Side-chain replacements in a nanobody against a Bhargavaea phage protein

The starting design was a 115-residue nanobody (VHH), modelled against a helical surface of a phage protein from Bhargavaea. The target sequence may represent just one domain of that protein.

Target: MNDDVLKKSETNETTYLGESRERIRRKLELLLETIPEGIEKAESGDTEYTAAYLSAIEKIIIAILEEEAIAFERLVTRQE

Starting design: QVQLQESGGGLVQAGGSLRLSCAASGSISNFDYITWYRQAPGKQREWVATMFDDDQLLYASSVEGRFTLSRDNAKNTVYLQMNSLKPEDTAVYYCNLLGSFDDYWGQGTQVTVSS

Computed backbone of the complex, before any changes:
């Protein structure tokens, strides 16, 4: 009889995965909200701002990938 | 767990200035993104400005040149200096700290700009 343990474990992981998906969505929204500004700066020749924008985009993408990898590992570990 | 409290909102005439503060209950130096958003009645939340962990700044075109984002790590406080305010800037302003595993929001502070 592991129903209570399984339910508690599933509830904890469901809450974590929901929060993780929301943080990923938020980072994706930040990318989408800032891309038009980055394009405008690149077109205007603001080289310093453009380089900083590209670095910022890279950091956001890496953070999304790291969070996805951790969330996936938690799911696989729990399912074994 | 970090808690955020915005302050500094109020009623101001067009052309005026306000400085918003976002006080954190813990260190702000470890977050990847410090962002201000705003939401006017009946509208979707609008991105205003973001400071990245290397102090790079991005602003929405609607506020660039008028708003300045800054921080004071010793006081765990983020600031949004708003100059040349317009009625279109009327909204509830929210501070957000976003990291790899953290997403903290304040309760918001009302800014009302009268014409």
């Amino acid at each position: 009889m592991n129903d209570d343990v399984l339910k508690k474990s599933e509830t904890n992981e469901t809450t974590y995965l929901g929060e993780s998906r929301e943080r990923i969505r938020r980072k994706l929204e930040l990318l989408l909200e800032t891309i038009p500004e980055g394009i405008e700066k690149a077109e205007s020749g603001d080289t310093e701002y453009t380089a900083a924008y590209l670095s910022a985009i890279e950091k956001i993408i890496i953070a999304i990938l790291e969070e996805e990898a951790i969330a996936f590992e938690r799911l696989v570990t729990r399912q074994e | 767990q970090v808690q955020l409290q915005e302050s500094g909102g109020g009623l101001v005439q067009a052309g005026g200035s306000l400085r918003l503060s976002c006080a954190a209950s813990g260190s702000i130096s470890n977050f990847d993104y410090i962002t201000w958003y705003r939401q006017a009645p009946g509208k979707q939340r609008e991105w205003v400005a973001t400071m990245f962990d290397d102090d790079q700044l991005l602003y929405a075109s609607s506020v660039e040149g008028r708003f300045t984002l800054s921080r004071d790590n010793a006081k765990n406080t983020v600031y949004l200096q708003m100059n040349s305010l317009k009625p279109e800037d009327t909204a509830v302003y929210y501070c957000n700290l976003l990291g790899s595993f953290d997403d903290y929001w304040g309760q918001g502070t009302q800014v009302t700009v009268s014409s």

Residues are numbered sequentially along each chain, not by an antibody scheme. The binder used both its loops and its framework. Tyr33 in CDR1 and Phe52 in CDR2 met the target's Ile60, while Asp53 and Asp54 in CDR2 formed salt bridges with the target's Lys59. In CDR3, Leu98 lay against the target's Arg26 and Lys27, and Asp103 paired with that arginine. From the framework, Tyr37 and Trp105 also reached the target's Arg26, and Trp47 covered its Glu33 and Thr34.

All structures and binding effects here, however plausible, were computed rather than measured. Each variant was built on the best design so far and compared with it.

Variant 1. D102F left computed binding about the same and was not kept. The binder's Asp102, in CDR3, only grazed the target's Arg23, and phenylalanine did no more. Neither the charge nor the ring appeared to matter much at this peripheral position.

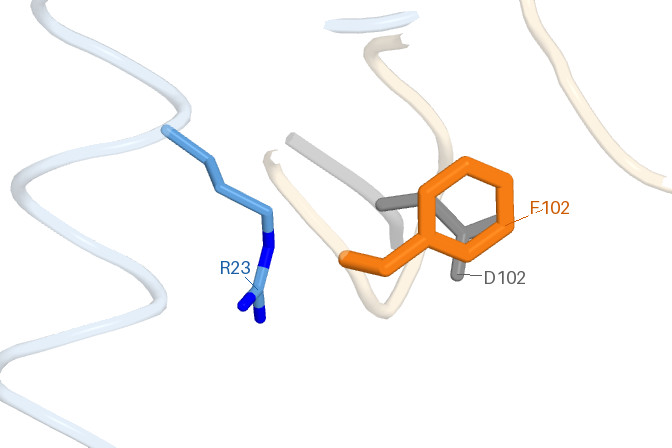
D102F beside the target's Arg23, with the old side chain in gray, the new one in orange and the target in blue. Throughout, dashed lines are the polar contacts of just the one model drawn; the text follows the consensus of the predictions, so the two can differ.

Variant 2. G99R made no real difference to predicted binding and was set aside. The backbone of Gly99 in CDR3 had hydrogen-bonded to the target's Lys27, whereas arginine merely brushed that lysine and the target's Arg23. The binder's Asn96 also lost its hydrogen bond to the target's Arg26, so both bonds seemed dispensable.

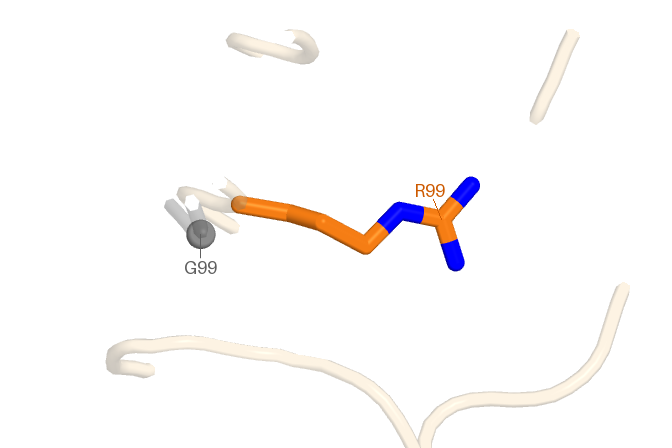
G99R, with no target residue near enough to be drawn.

Variant 3. Y33F was predicted to improve binding and became the best design so far. In CDR1, Tyr33 had touched the target's Leu30 and Ile60 and hydrogen-bonded to the backbone of its Lys59 and Ile60. Phenylalanine gave up those bonds, kept both hydrophobic contacts and added the target's Lys27 and Ala63. This largely nonpolar patch probably suited a plain ring better, since burying a hydroxyl costs it its bonds to water.

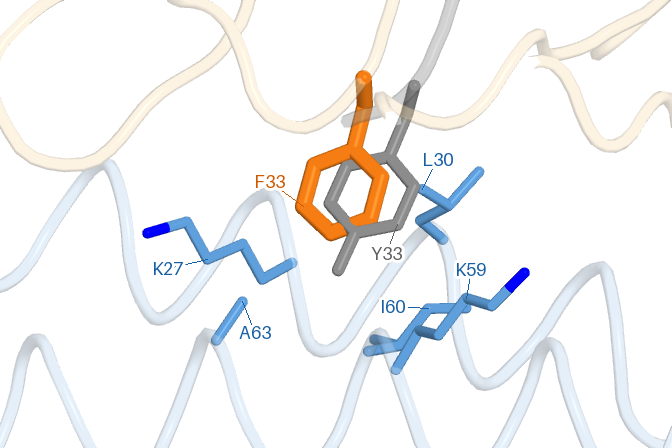
Y33F among the target's Lys27, Leu30, Lys59, Ile60 and Ala63.

Variant 4. With S100K, computed binding stayed roughly level, and the replacement was not adopted. Like the serine before it, the CDR3 lysine made a backbone hydrogen bond to the target's Arg23. It also lay along the target's Glu66 and Ile70 and formed a salt bridge with the glutamate. Exposed salt bridges often yield little because water competes for both charges, which may have applied here.

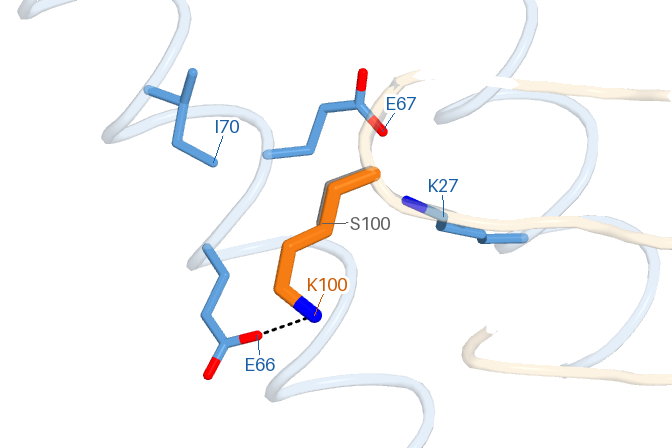
S100K with the target's Lys27, Glu66, Glu67 and Ile70.

Variant 5. L98E+F101A was favored by the calculation, and both CDR3 replacements were carried forward. Leu98 had rested against the target's Arg23, Arg26 and Lys27. Glutamate stayed against the first and formed salt bridges with the other two, a natural match for this basic cluster. Ala101 retained the phenylalanine's contact with the target's Tyr16 and its backbone bond to Arg23, and also touched the target's Ile70. The binder's Asp103 gained a salt bridge to the target's Arg23. Charge pairing was a plausible cause, but neither replacement was tested alone.

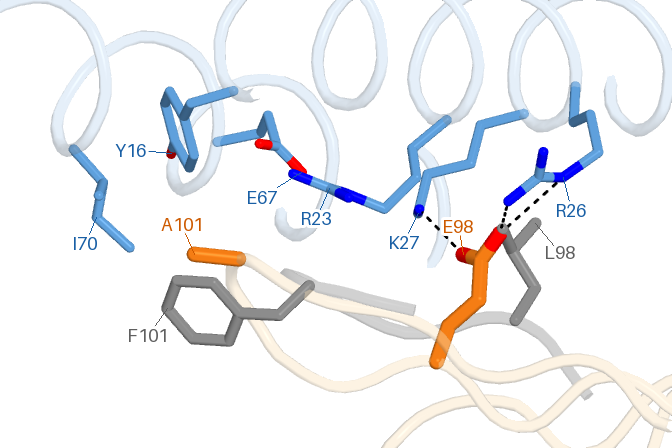
L98E+F101A with the target's Tyr16, Arg23, Arg26, Lys27, Glu67 and Ile70.

Variant 6. Computed binding went down with E98Q+D102F, and the pair was dropped. Gln98 touched the target's Arg26 but could not make the glutamate's salt bridges, while Phe102 again only skimmed the target's Arg23. The binder's Ala101 lost its backbone bond to that arginine. Since D102F had been neutral in the starting design, the missing charge at position 98 was the likelier cause.

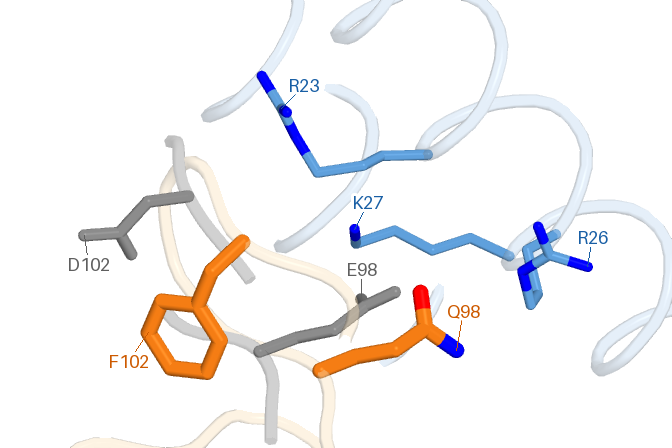
E98Q+D102F near the target's Arg23, Arg26 and Lys27.

Variant 7. L58M+S100G was expected to hurt binding badly and was discarded. Methionine in CDR2 kept the leucine's contacts with the target's Tyr53 and Ala56 and added its Thr34. Ser100 had lightly touched the target's Glu66, Glu67 and Ile70, whereas glycine grazed only Glu67. The binder's Ala101 lost its backbone bond to the target's Arg23, and the binder's Gln56 its bond to the target's Lys59. Glycine may have loosened CDR3, though the two effects could not be separated.

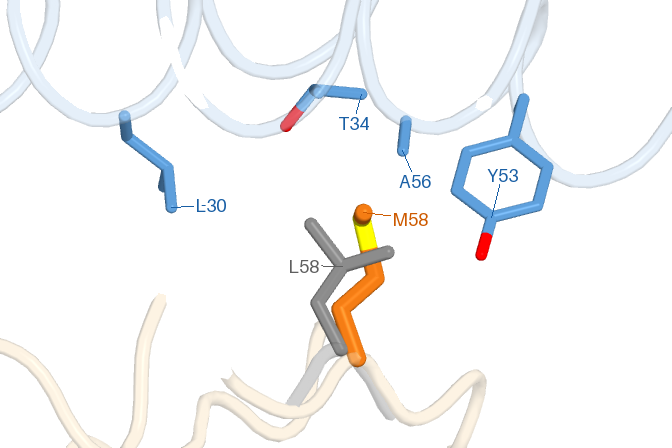
L58M with the target's Leu30, Thr34, Tyr53 and Ala56.

Variant 8. F52Y+S100D was strongly disfavored and was not kept. The complex could not be modelled with confidence, so the new contacts were unknown. The binder's Phe52 had covered the target's Ala56, Lys59 and Ile60, where an added hydroxyl might fit poorly. Asp100 would have brought negative charge near the target's Glu66 and Glu67. Either could have contributed.

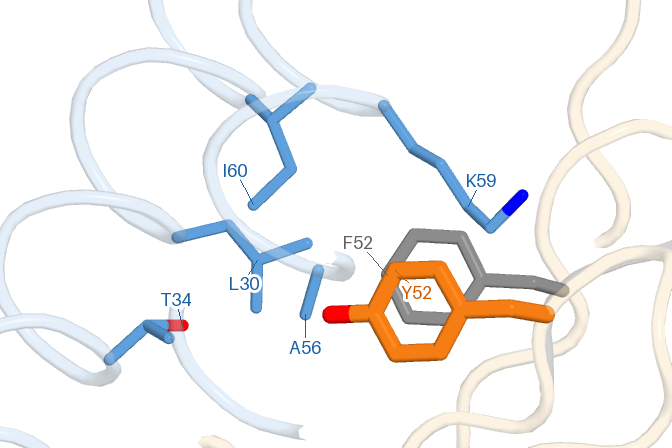
F52Y with the target's Leu30, Thr34, Ala56, Lys59 and Ile60.

Variant 9. S100N was predicted to impair binding, so serine stayed. Its light contacts with the target's Glu66, Glu67 and Ile70 gave way to no lasting contact for asparagine, and the binder's Tyr37 came away from the target's Arg26. These small changes did not clearly explain the loss.

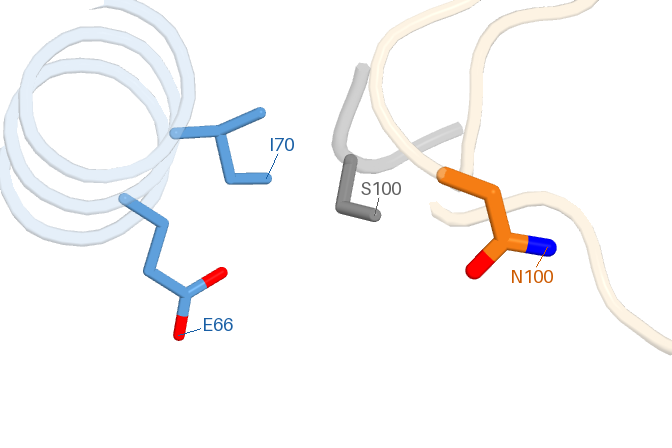
S100N near the target's Glu66 and Ile70.

Variant 10. D54E sent computed binding sharply down and was rejected. Asp54 in CDR2 had formed a salt bridge with the target's Lys59, but glutamate held no stable contact. The binder's Asp53 picked up a bridge to that lysine, while its Gln56 lost hold of the target's Ala52 and Ala56. With the charge unchanged, the extra methylene presumably spoiled the geometry.

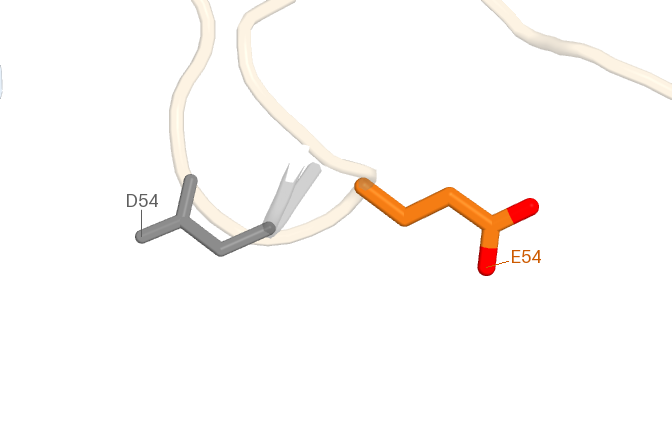
D54E, with the old binder laid onto the new pose and no target residue close enough to draw.

Variant 11. A101I+D102G was expected to hurt binding severely and was not retained. Ala101 had touched the target's Tyr16 and Ile70 and bonded through its backbone to the target's Arg23. Neither new residue kept any consistent contact, and the binder's Asp103 lost its bridge to that arginine. A bulky branched residue next to a flexible glycine may have reshaped CDR3.

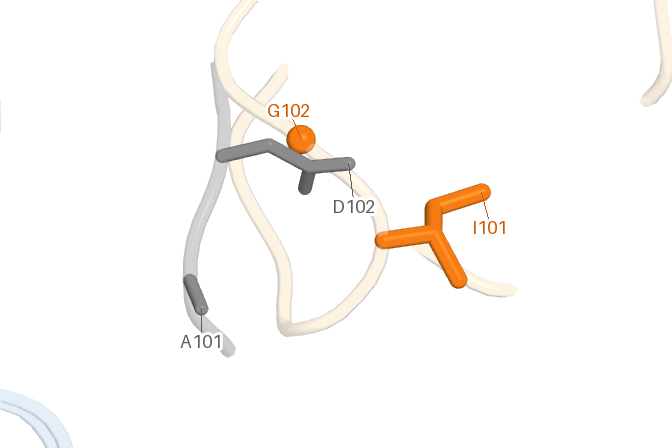
A101I+D102G, with the old binder laid onto the new pose and no target residue within drawing range.

Variant 12. Computed binding went up with D53K+S100K, which became the best design so far. Binder position 53, in CDR2, had no persistent contact as either aspartate or lysine. Lys100 turned the serine's glancing contacts into close contact and a salt bridge with the target's Glu66. That bridge was the visible gain, yet S100K alone had been neutral in an earlier design. The added positive charge from D53K, facing a target that was acidic overall, or the altered CDR3 may also have mattered.

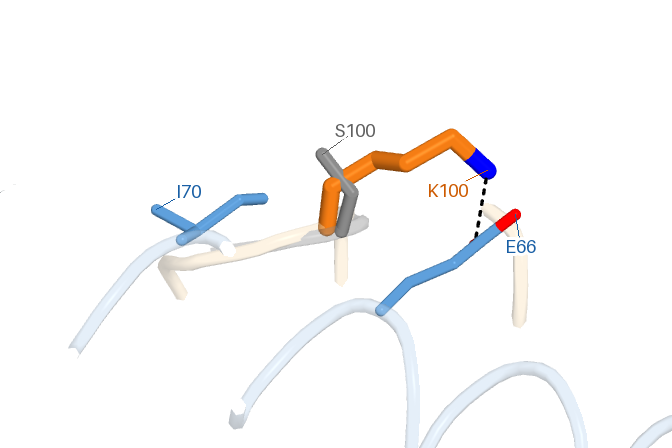
S100K with the target's Glu66 and Ile70.

Variant 13. The calculation disfavored A101V+D102F, and it was dropped. Valine preserved the alanine's contacts with the target's Tyr16, Ile70 and Arg23, and Phe102 remained peripheral. The binder's Lys100, however, no longer lay snugly against the target's Glu66. Extra bulk at position 101 may have nudged the loop, though it was not tested separately.

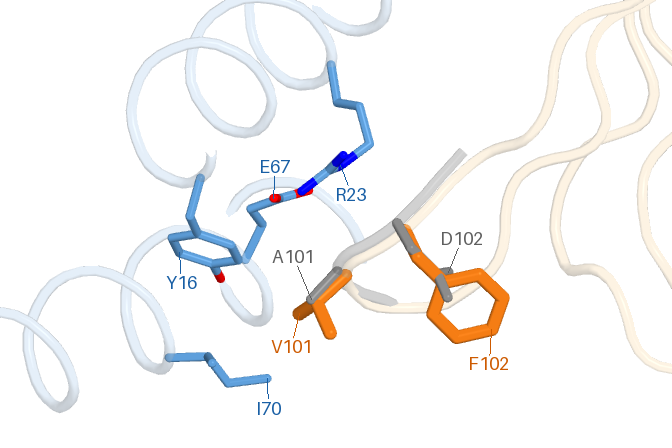
A101V+D102F with the target's Tyr16, Arg23, Glu67 and Ile70.

Variant 14. F52V+L58Y was predicted to impair binding greatly and was discarded. Of the phenylalanine's partners on the target, valine kept Lys59 but lost Ala56 and Ile60. Tyr58 held the leucine's contacts and added the target's Thr34, while the binder's Gln56 lost its bond to the backbone of the target's Ala52. Uncovering the hydrophobic patch was a likely cost, although the larger tyrosine could also have shifted CDR2.

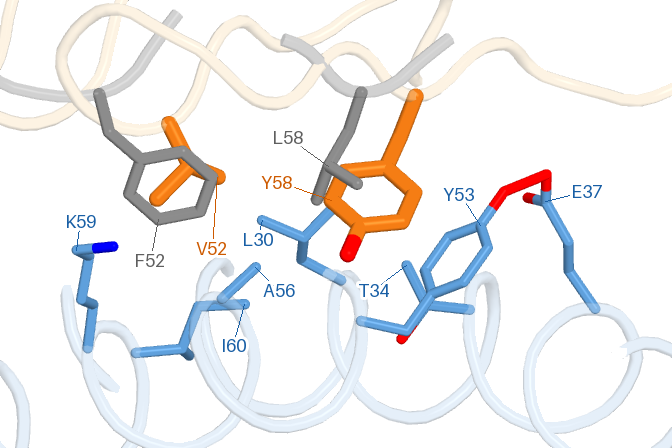
F52V+L58Y with the target's Leu30, Thr34, Tyr53, Ala56, Lys59 and Ile60.

Variant 15. With N96R, computed binding went down steeply, and asparagine was retained. Asn96, at the base of CDR3, had hardly touched the target's Arg26, whereas arginine pressed against it, putting two positive charges together. The binder's Tyr37 lost contact with that target residue, and its Glu98 no longer lay against the target's Arg23. Repulsion and crowding were the probable causes.

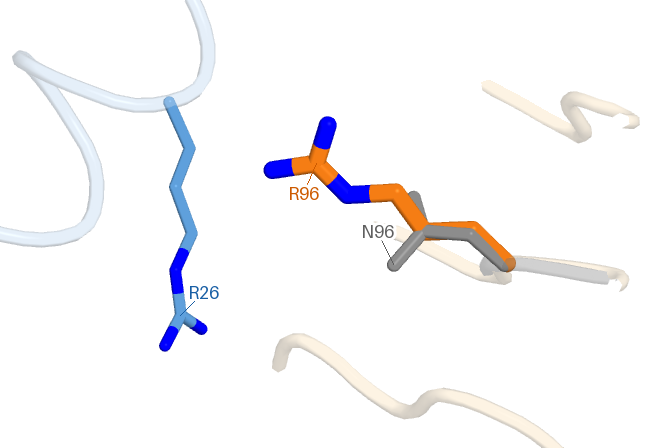
N96R beside the target's Arg26, with the old binder laid onto the new pose.

Variant 16. F52W+A101M was expected to hurt binding and was not adopted. Both larger residues kept the target partners of those they replaced. Around them, the binder's Leu58 left the target's Ala56, its Lys100 lost close contact with the target's Glu66, and its Glu98 came near the like-charged Glu67 of the target. The added bulk seemed to disturb neighbors without gaining new partners.

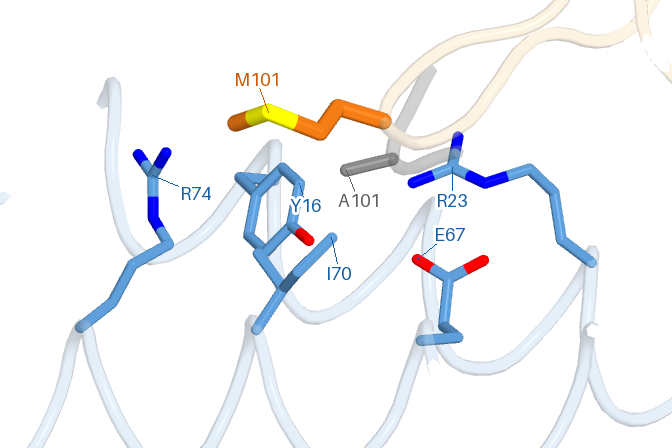
A101M with the target's Tyr16, Arg23, Glu67, Ile70 and Arg74.

Variant 17. D103G had no clear effect on computed binding and was not carried forward. Asp103 in CDR3 had formed salt bridges with the target's Arg23 and Arg26, while glycine only brushed the former. The contacts did not explain this tolerance, though the binder's Glu98 may have supplied enough negative charge there.

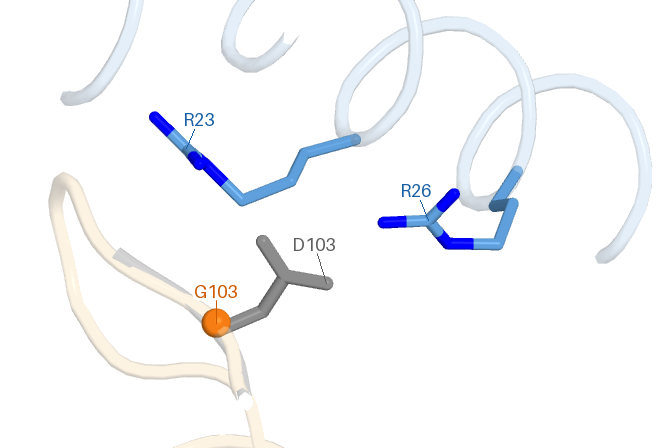
D103G with the target's Arg23 and Arg26.

Variant 18. F33D+E98N was heavily disfavored by the calculation and was rejected. Asp33 touched the target's Leu30 but lost the ring's contacts with its Lys27, Ile60 and Ala63. Asn98 made a hydrogen bond to that lysine in place of the glutamate's salt bridges, and the binder's Ala101 lost its contacts. A new bridge from the binder's Asp32 to the target's Lys27 evidently did not compensate. Both hydrophobic cover and charge pairing had been reduced, so the loss could not be assigned to either.

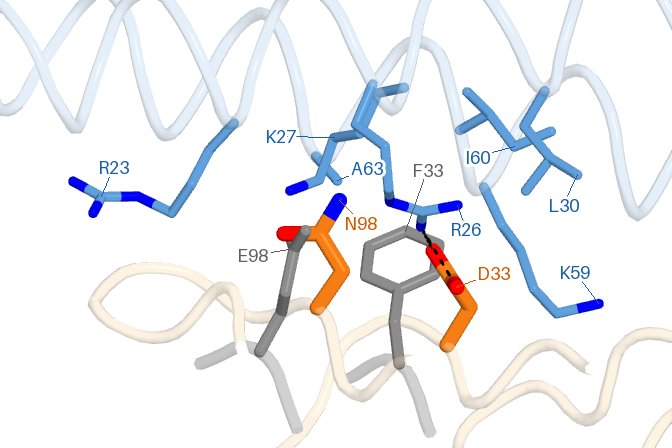
F33D+E98N with the target's Arg23, Arg26, Lys27, Leu30, Lys59, Ile60 and Ala63.

The best design overall was variant 12, carrying Y33F+D53K+L98E+S100K+F101A. It was predicted to bind far better than the starting design, with moderate confidence in the modelled interface.

Final design: QVQLQESGGGLVQAGGSLRLSCAASGSISNFDFITWYRQAPGKQREWVATMFKDDQLLYASSVEGRFTLSRDNAKNTVYLQMNSLKPEDTAVYYCNLEGKADDYWGQGTQVTVSS

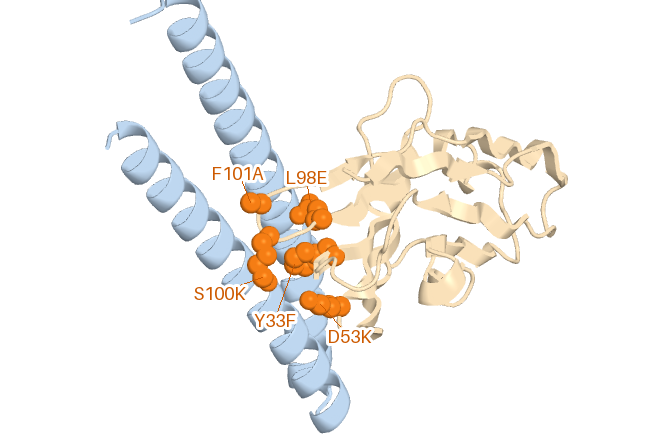
The whole final complex, with the target in pale blue, the binder in pale orange and the side chains that differ from the start as orange spheres.

Against this target, the predictions favored hydrophobic cover flanked by matched charges. Phenylalanines at binder positions 33 and 52 covered the area around the target's Ile60, with Leu58 against its Tyr53 and Ala56. Glutamate at binder position 98 suited the target's Arg26 and Lys27, and the short aspartate at 54 suited its Lys59. Lysine at binder position 100 paired with the target's Glu66, though it was favored only together with D53K. A small alanine fitted at 101, and the framework's Tyr37, Trp47 and Trp105 completed the surface.

The predictions argued most directly against arginine at binder position 96, glutamate at 54 and asparagine at 100. Variants that neutralized position 98, enlarged Ala101 or replaced Phe52 or Leu58 also fared worse, though always with a second replacement present. The single replacements tried at 99, 102 and 103 made little predicted difference.